# Side-chain swaps in a minibinder against a HigB family toxin

The binder covers a surface formed by the N-terminal helix and neighbouring strands and loops of a type II toxin-antitoxin HigB family toxin from the Bacteroidota/Chlorobiota group. The 89-residue minibinder meets it with helices 2 and 3.

Target: MKPIRNLIDEIENGNFESPQELIKTRPDADCVHGGEFYFFDINIHRTLILIEFEENGAATIVWAGNHDDYELTFKNNRKVIKKWLRDNDWI

Starting binder: SLEDLELTGDPSPEQREFLIRKYAFLDEFEDAVLAAIAAGDPNALEMEQDLVAAFRALKRFKDDPSEENYRAAQREYRRRRLRYLRYRQ

Folding the sequences together gives this model.
């Protein structure tokens, strides 16, 4: 299975009930806000996923882009990421 | 009818053909999404979201081949394919 679908399939089949369960299975998940927003590296790009643990680990693609788009948009900065999430009505 | 009574059973030949063809389409679609991301295409995010939505509906039908799930997979495929064709311009 190709990498985007493989990641989504893994998250949704995992039925993660907590951030701790997710990280145990996917230690590469980078939590960036509220215990529910995670960056994953998919080959040469990054995907920001909302994981709703109270909804059986339902995964929502919030943002995706190459490395340059990531740097331009988020400046590798948690405060900028939070502001972006708020500005886009995710939080 | 007898087909209605088997909505939770094995998929029909038509439903199996749909499943095979749409999984093949998702391979092509994901390749296009990965290329769009690499190129910094402004539509790339929406394309990835469409890929995931189509995959979910198709997987739900594969895992539980009911008529309801078949119709849902058909609706998501039609909706997402129309957007994908616009992006291929």
């Amino acid at each position: 299975m190709k990498p985007i679908r493989n990641l989504i399939d893994e998250i949704e089949n995992g039925n993660f009930e907590s951030p701790q369960e997710l990280i145990k299975t996917r230690p590469d998940a980078d939590c960036v806000h509220g215990g529910e927003f995670y960056f994953f590296d998919i080959n040469i790009h990054r995907t920001l996923i909302l994981i709703e643990f109270e909804e059986n680990g339902a995964a929502t693609i919030v943002w995706a882009g190459n490395h340059d788009d990531y740097e331009l948009t988020f400046k590798n900065n948690r405060k900028v990421i939070k502001k972006w999430l708020r500005d886009n009505d995710w939080i | 009818s007898l087909e209605d009574l088997e909505l939770t059973g094995d998929p029909s030949p038509e439903q199996r053909e749909f499943l095979i063809r749409k999984y093949a389409f998702l391979d092509e679609f994901e390749d296009a999404v990965l290329a769009a991301i690499a190129a910094g295409d402004p539509n790339a995010l929406e394309m990835e979201q469409d890929l995931v939505a189509a995959f979910r509906a198709l997987k739900r039908f594969k895992d539980d081949p009911s008529e309801e799930n078949y119709r849902a997979a058909q609706r998501e495929y039609r909706r997402r394919r129309l957007r994908y064709l616009r992006y291929r311009q």

All structures and effects come from computation, not experiment. Each step modifies the baseline, the best design so far. Residues belong to the binder unless labelled as the target's.

## Step 1: L34->F, I37->A, E48->A

Consider L34->F, I37->A and E48->A: predicted affinity falls far below the baseline. Originally, L34 touches target P3 and I4, I37 lies against target H45 and A64–N66, and E48 hydrogen-bonds to target H45 and T47. The variant cannot be placed reliably; the alanines may leave gaps.

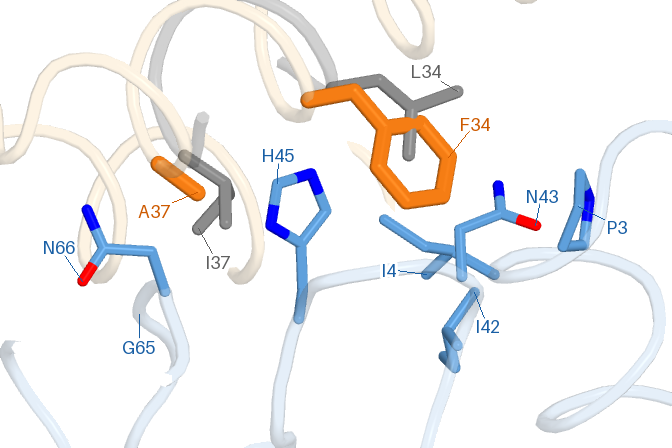
I37->A and L34->F (old gray, new orange) near target P3, I4 and H45 (blue). Only one of the repeated predictions is pictured each time, with dashes for its possible hydrogen bonds; only those that persist from model to model count as bonds in the text.

## Step 2: L26->Q, E48->Y

L26->Q with E48->Y is predicted to make binding much less potent. In the baseline, L26 leans on target R5, and E48 on target I4 and I61. No dependable arrangement emerges, perhaps because tyrosine crowds that site.

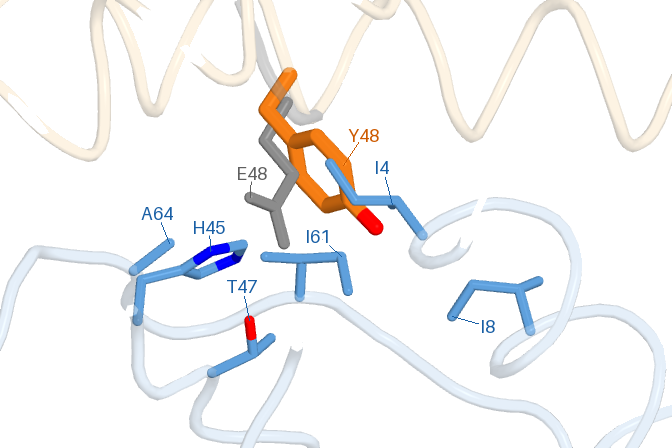
E48->Y overlaid on the earlier pose, near target I4, H45, T47 and I61.

## Step 3: L34->M, I37->W, A38->N

When L34->M, I37->W and A38->N are applied, modelled binding weakens sharply. The backbones of I37 and A38 ordinarily hydrogen-bond to target N66. Tryptophan may be too bulky for this close approach, although the variant's placement is uncertain.

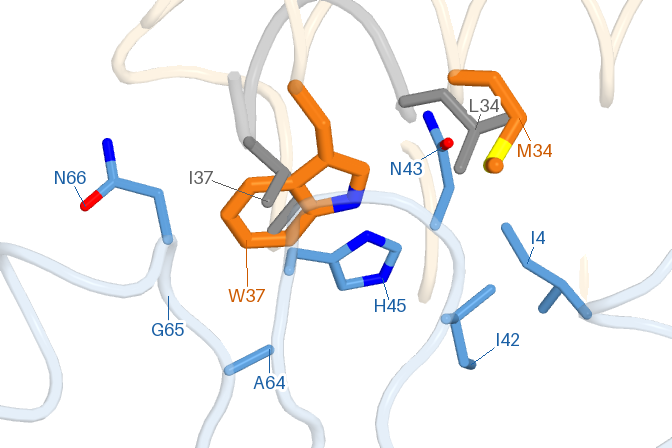
I37->W and L34->M near target I4, H45 and N66.

## Step 4: E30->Q, A39->Y

Modelled here are E30->Q and A39->Y, which appear to impair binding severely. A39 only grazes target N66, whereas E30 forms a salt bridge with target R5 and hydrogen-bonds to the backbone of target I4 and R5. A carboxylate suits that helix's positively polarized start, so neutralizing it may explain why docking becomes unreliable.

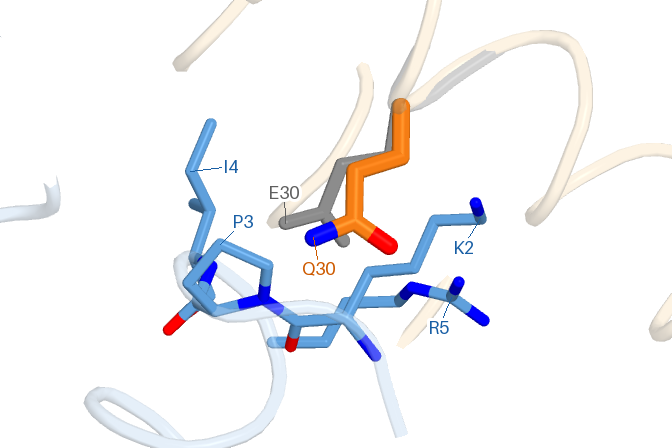
E30->Q overlaid on the earlier pose, near target K2–R5.

## Step 5: A38->D, K59->R

Consider A38->D and K59->R: predicted affinity rises. D38 keeps the backbone bond to target N66 and adds contact with target H45. R59 retains lysine's salt bridge to target D9 and trades a hydrogen bond with target N13 for a bridge to target E12. Its broad guanidinium plausibly suits the paired acids, though neither swap is tested alone. Despite E48 losing its bond to target T47, both swaps join the baseline.

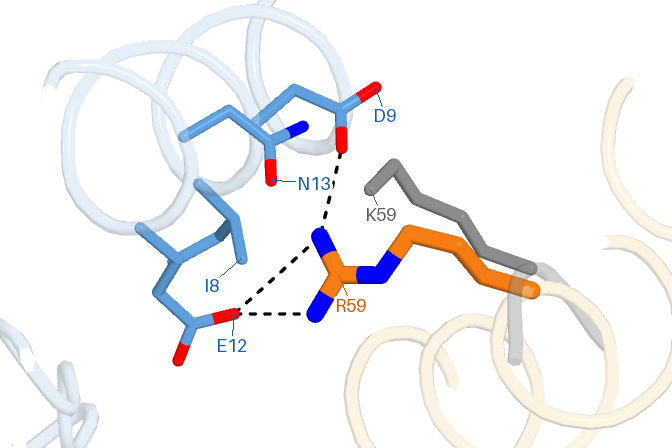
K59->R near target D9, E12 and N13.

## Step 6: L26->M, I37->L, E48->M

L26->M, I37->L and E48->M are expected to make binding more potent. M26 stays against target R5, and L37 adds contact with target A64. M48 keeps glutamate's neighbours, target I4 and I61, and reaches target T47; a flexible, uncharged chain probably suits these largely nonpolar surroundings. D38 also gains a hydrogen bond to target H45. All three swaps carry forward.

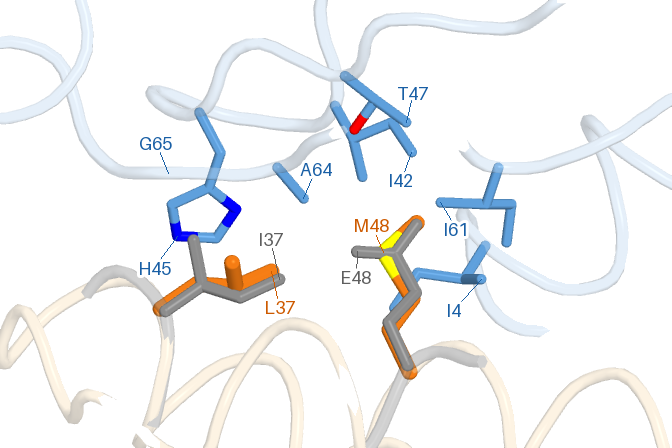
I37->L and E48->M near target I4, H45, T47, I61 and A64.

## Step 7: L34->F, F55->H, S66->A

With L34->F, F55->H and S66->A applied, computed binding weakens greatly. The binder shifts, and F34 exchanges target P3 for target I42. H55 loses phenylalanine's hold on target M1, R5 and D9, suggesting that the smaller, polar ring covers this helix poorly. Position 66 remains outside the interface.

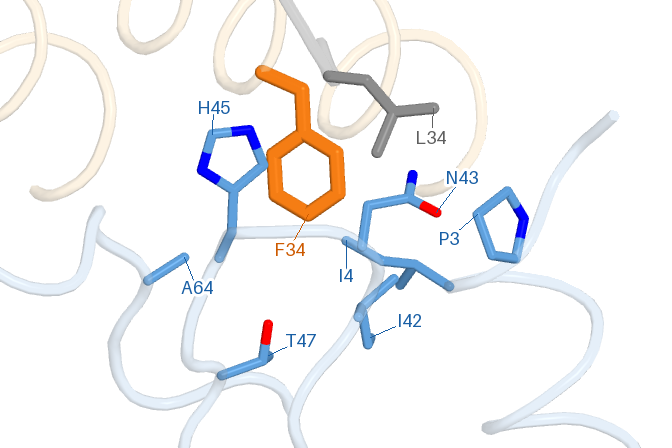
L34->F near target P3, I4, I42 and H45.

## Step 8: M26->V, E30->D, V52->G

In the model, M26->V, E30->D and V52->G appear to impair binding badly, leaving no trustworthy pose. Aspartate keeps the charge but may fall short of target R5 and the adjacent backbone. Glycine removes the side chain covering target I8 and I61 and may loosen helix 3.

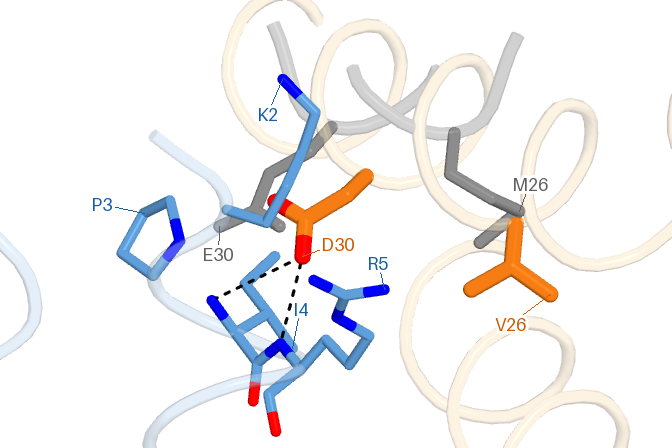
E30->D and M26->V near target K2–R5.

## Step 9: Y23->M, E30->S, R56->K

Consider Y23->M, E30->S and R56->K: predicted affinity drops steeply. The binder docks differently, with M23 and S30 disengaged. Whereas R56 pairs with target E12, K56 meets target N88 and W90. Losing the glutamate anchor may permit this rearrangement.

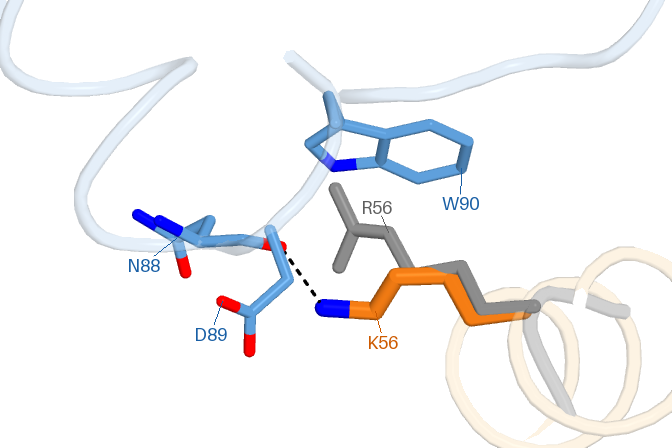
R56->K near target N88, D89 and W90, with the old binder overlaid on the new pose.

## Step 10: E30->V, D31->W, M48->I

E30->V, D31->W and M48->I are predicted to render the binder far less potent. In an altered pose, V30 makes no lasting contact, W31 trades aspartate's salt bridge with target K2 for contact with target R5 and D9, and I48 loses target I4. Removing both acids probably undermines recognition of this basic patch.

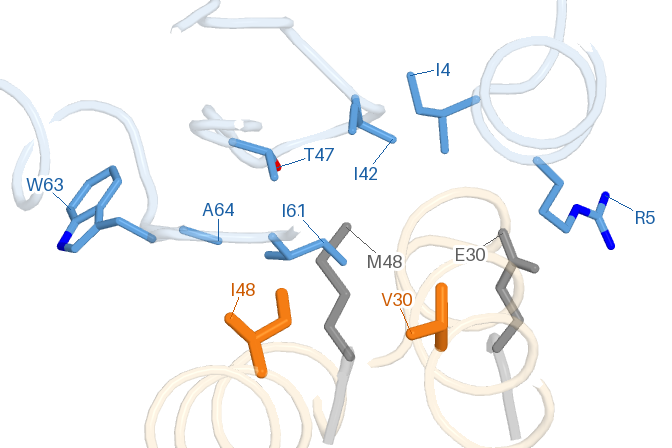
M48->I and E30->V near target I4, R5, I61 and A64.

## Step 11: E30->M, L37->M, A39->I

When E30->M, L37->M and A39->I are applied, binding is expected to weaken drastically. No convincing complex forms. Methionine cannot reproduce E30's polar bonds to target I4 and R5, a likely cause, although the accompanying swaps may contribute.

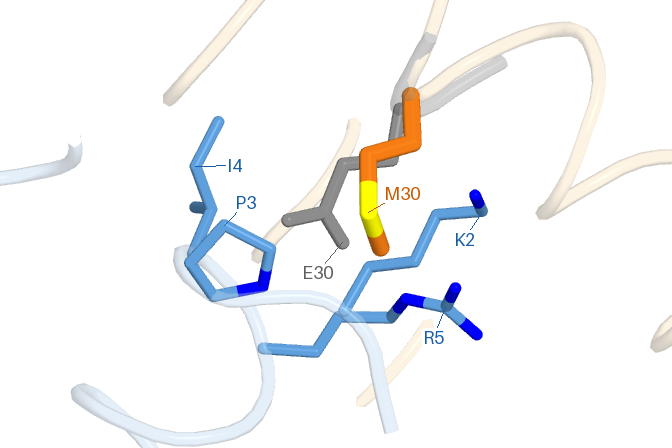
E30->M overlaid on the earlier pose, near target K2–R5.

## Step 12: L37->E, D38->N, Q49->S

Modelled together, L37->E, D38->N and Q49->S appear to impair binding greatly, and the pose is unresolved. Glutamate would bring charge to leucine's seat against target H45, A64 and G65, while serine may be too short for Q49's bond to the target I61 backbone.

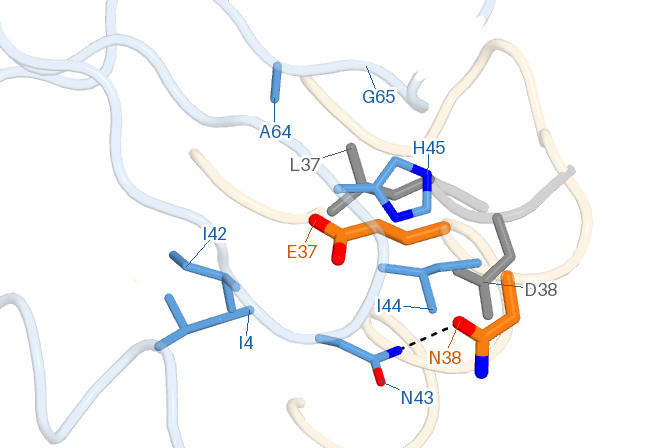
L37->E and D38->N near target H45, A64 and G65.

## Step 13: E6->Y, K22->F, Y23->D

Consider E6->Y, K22->F and Y23->D: computed affinity rises. Beforehand, only Y23 brushes the target, at its R5; afterwards, none of these positions holds a contact. Elsewhere, F55 gains target I8 and V52 loses target I61. The contacts do not explain the improvement. These swaps enter the baseline.

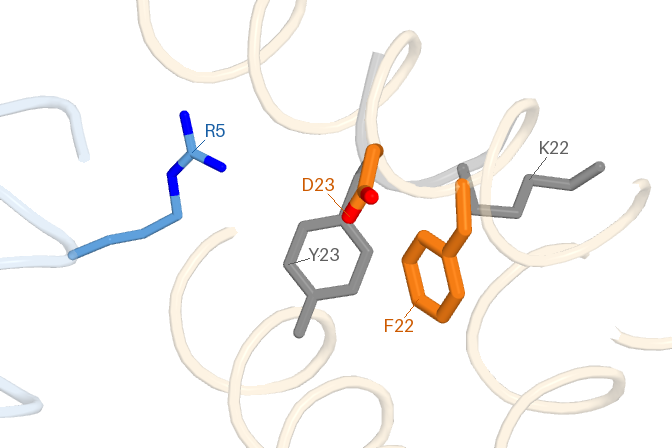
Y23->D and K22->F with target R5.

## Step 14: L37->N, L45->Y, R59->W

L37->N, L45->Y and R59->W are expected to make binding far less potent. N37 hydrogen-bonds to target H45 as D38 ceases to, and Y45 likewise takes over Q49's bond to the target I61 backbone. W59 touches target I8 and E12 but forfeits arginine's salt bridges, plausibly a major cost.

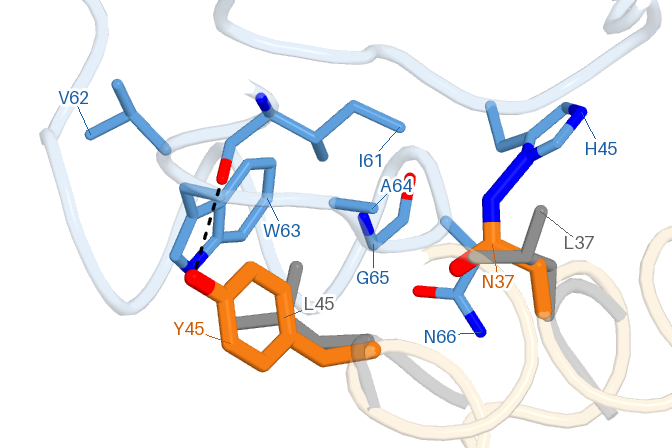
L37->N and L45->Y near target H45, I61, W63 and G65.

## Step 15: L37->I, Q49->R, R59->K

With L37->I, Q49->R and R59->K applied, predicted binding stays about the same. I37 loses target A64, and K59 gives up the salt bridges for a hydrogen bond to target N13. R49 adds a bond to the target V62 backbone, possibly compensating. The baseline is retained.

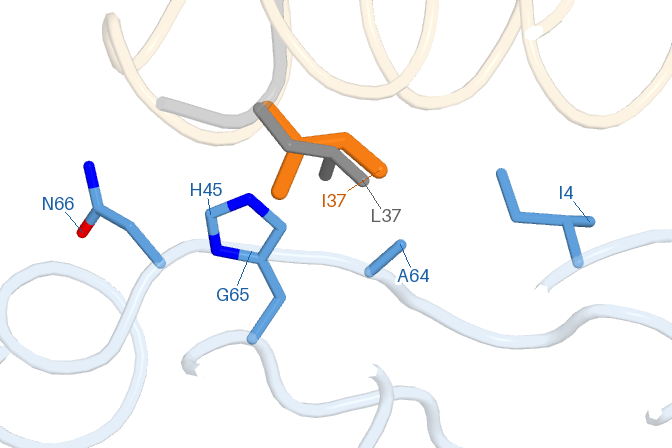
L37->I near target H45, A64, G65 and N66.

## Step 16: D38->T, Q49->Y, F55->W

Modelled here are D38->T, Q49->Y and F55->W, which appear to impair binding. T38 and Y49 preserve their predecessors' hydrogen bonds. W55 adds one to target D9, but both it and V52 lose target I8, suggesting that the larger ring disturbs nonpolar packing.

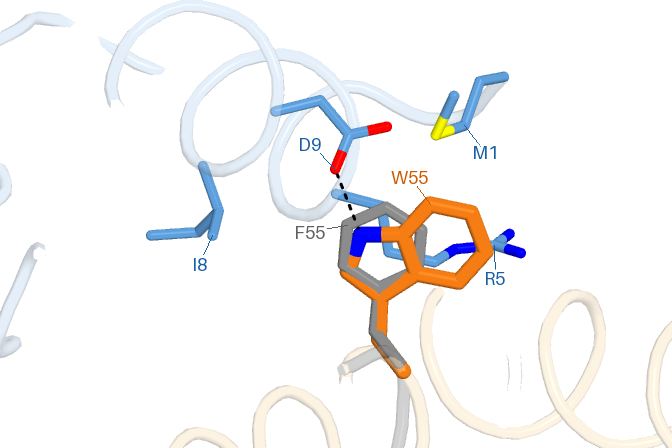
F55->W near target M1, R5, I8 and D9.

## The resulting design and the target's preferences

The best design, from step 13, carries E6->Y, K22->F, Y23->D, L26->M, I37->L, A38->D, E48->M and K59->R. It is predicted to bind far better than the start, with a confidently modelled interface.

Final binder: SLEDLYLTGDPSPEQREFLIRFDAFMDEFEDAVLAALDAGDPNALEMMQDLVAAFRALRRFKDDPSEENYRAAQREYRRRRLRYLRYRQ

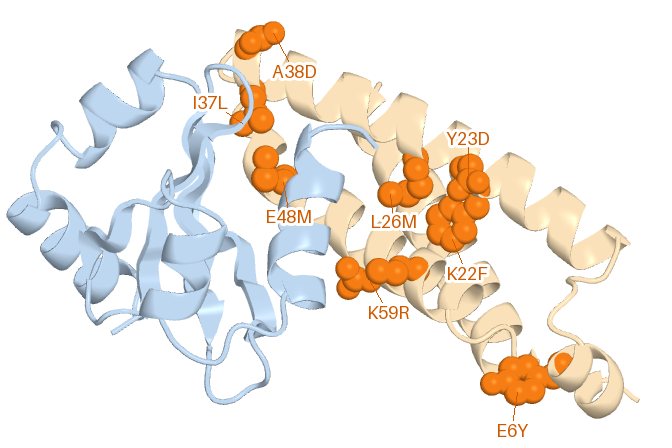
The final complex, with the target pale blue, the binder pale orange and changed side chains as orange spheres.

Because swaps always come in groups, individual preferences are inferred. The predictions favor acids facing target K2 and R5: D27, D31 and especially E30, whose every tested replacement accompanies a large loss. They also favor basic R56 and R59 opposite the acidic patch of target D9 and E12.

Between these charges, they favor nonpolar cover: V33, L34, M48 and L51 around target I4, and V52 and F55 over target I8. Along the strands, leucine or isoleucine suits position 37, D38 meets target H45, L45 rests on target W63, and a long hydrogen-bonding side chain at 49 reaches the target backbone. The predictions disfavor small, polar or bulky replacements at 37, alanine, tyrosine or isoleucine at 48, and histidine or tryptophan at 55.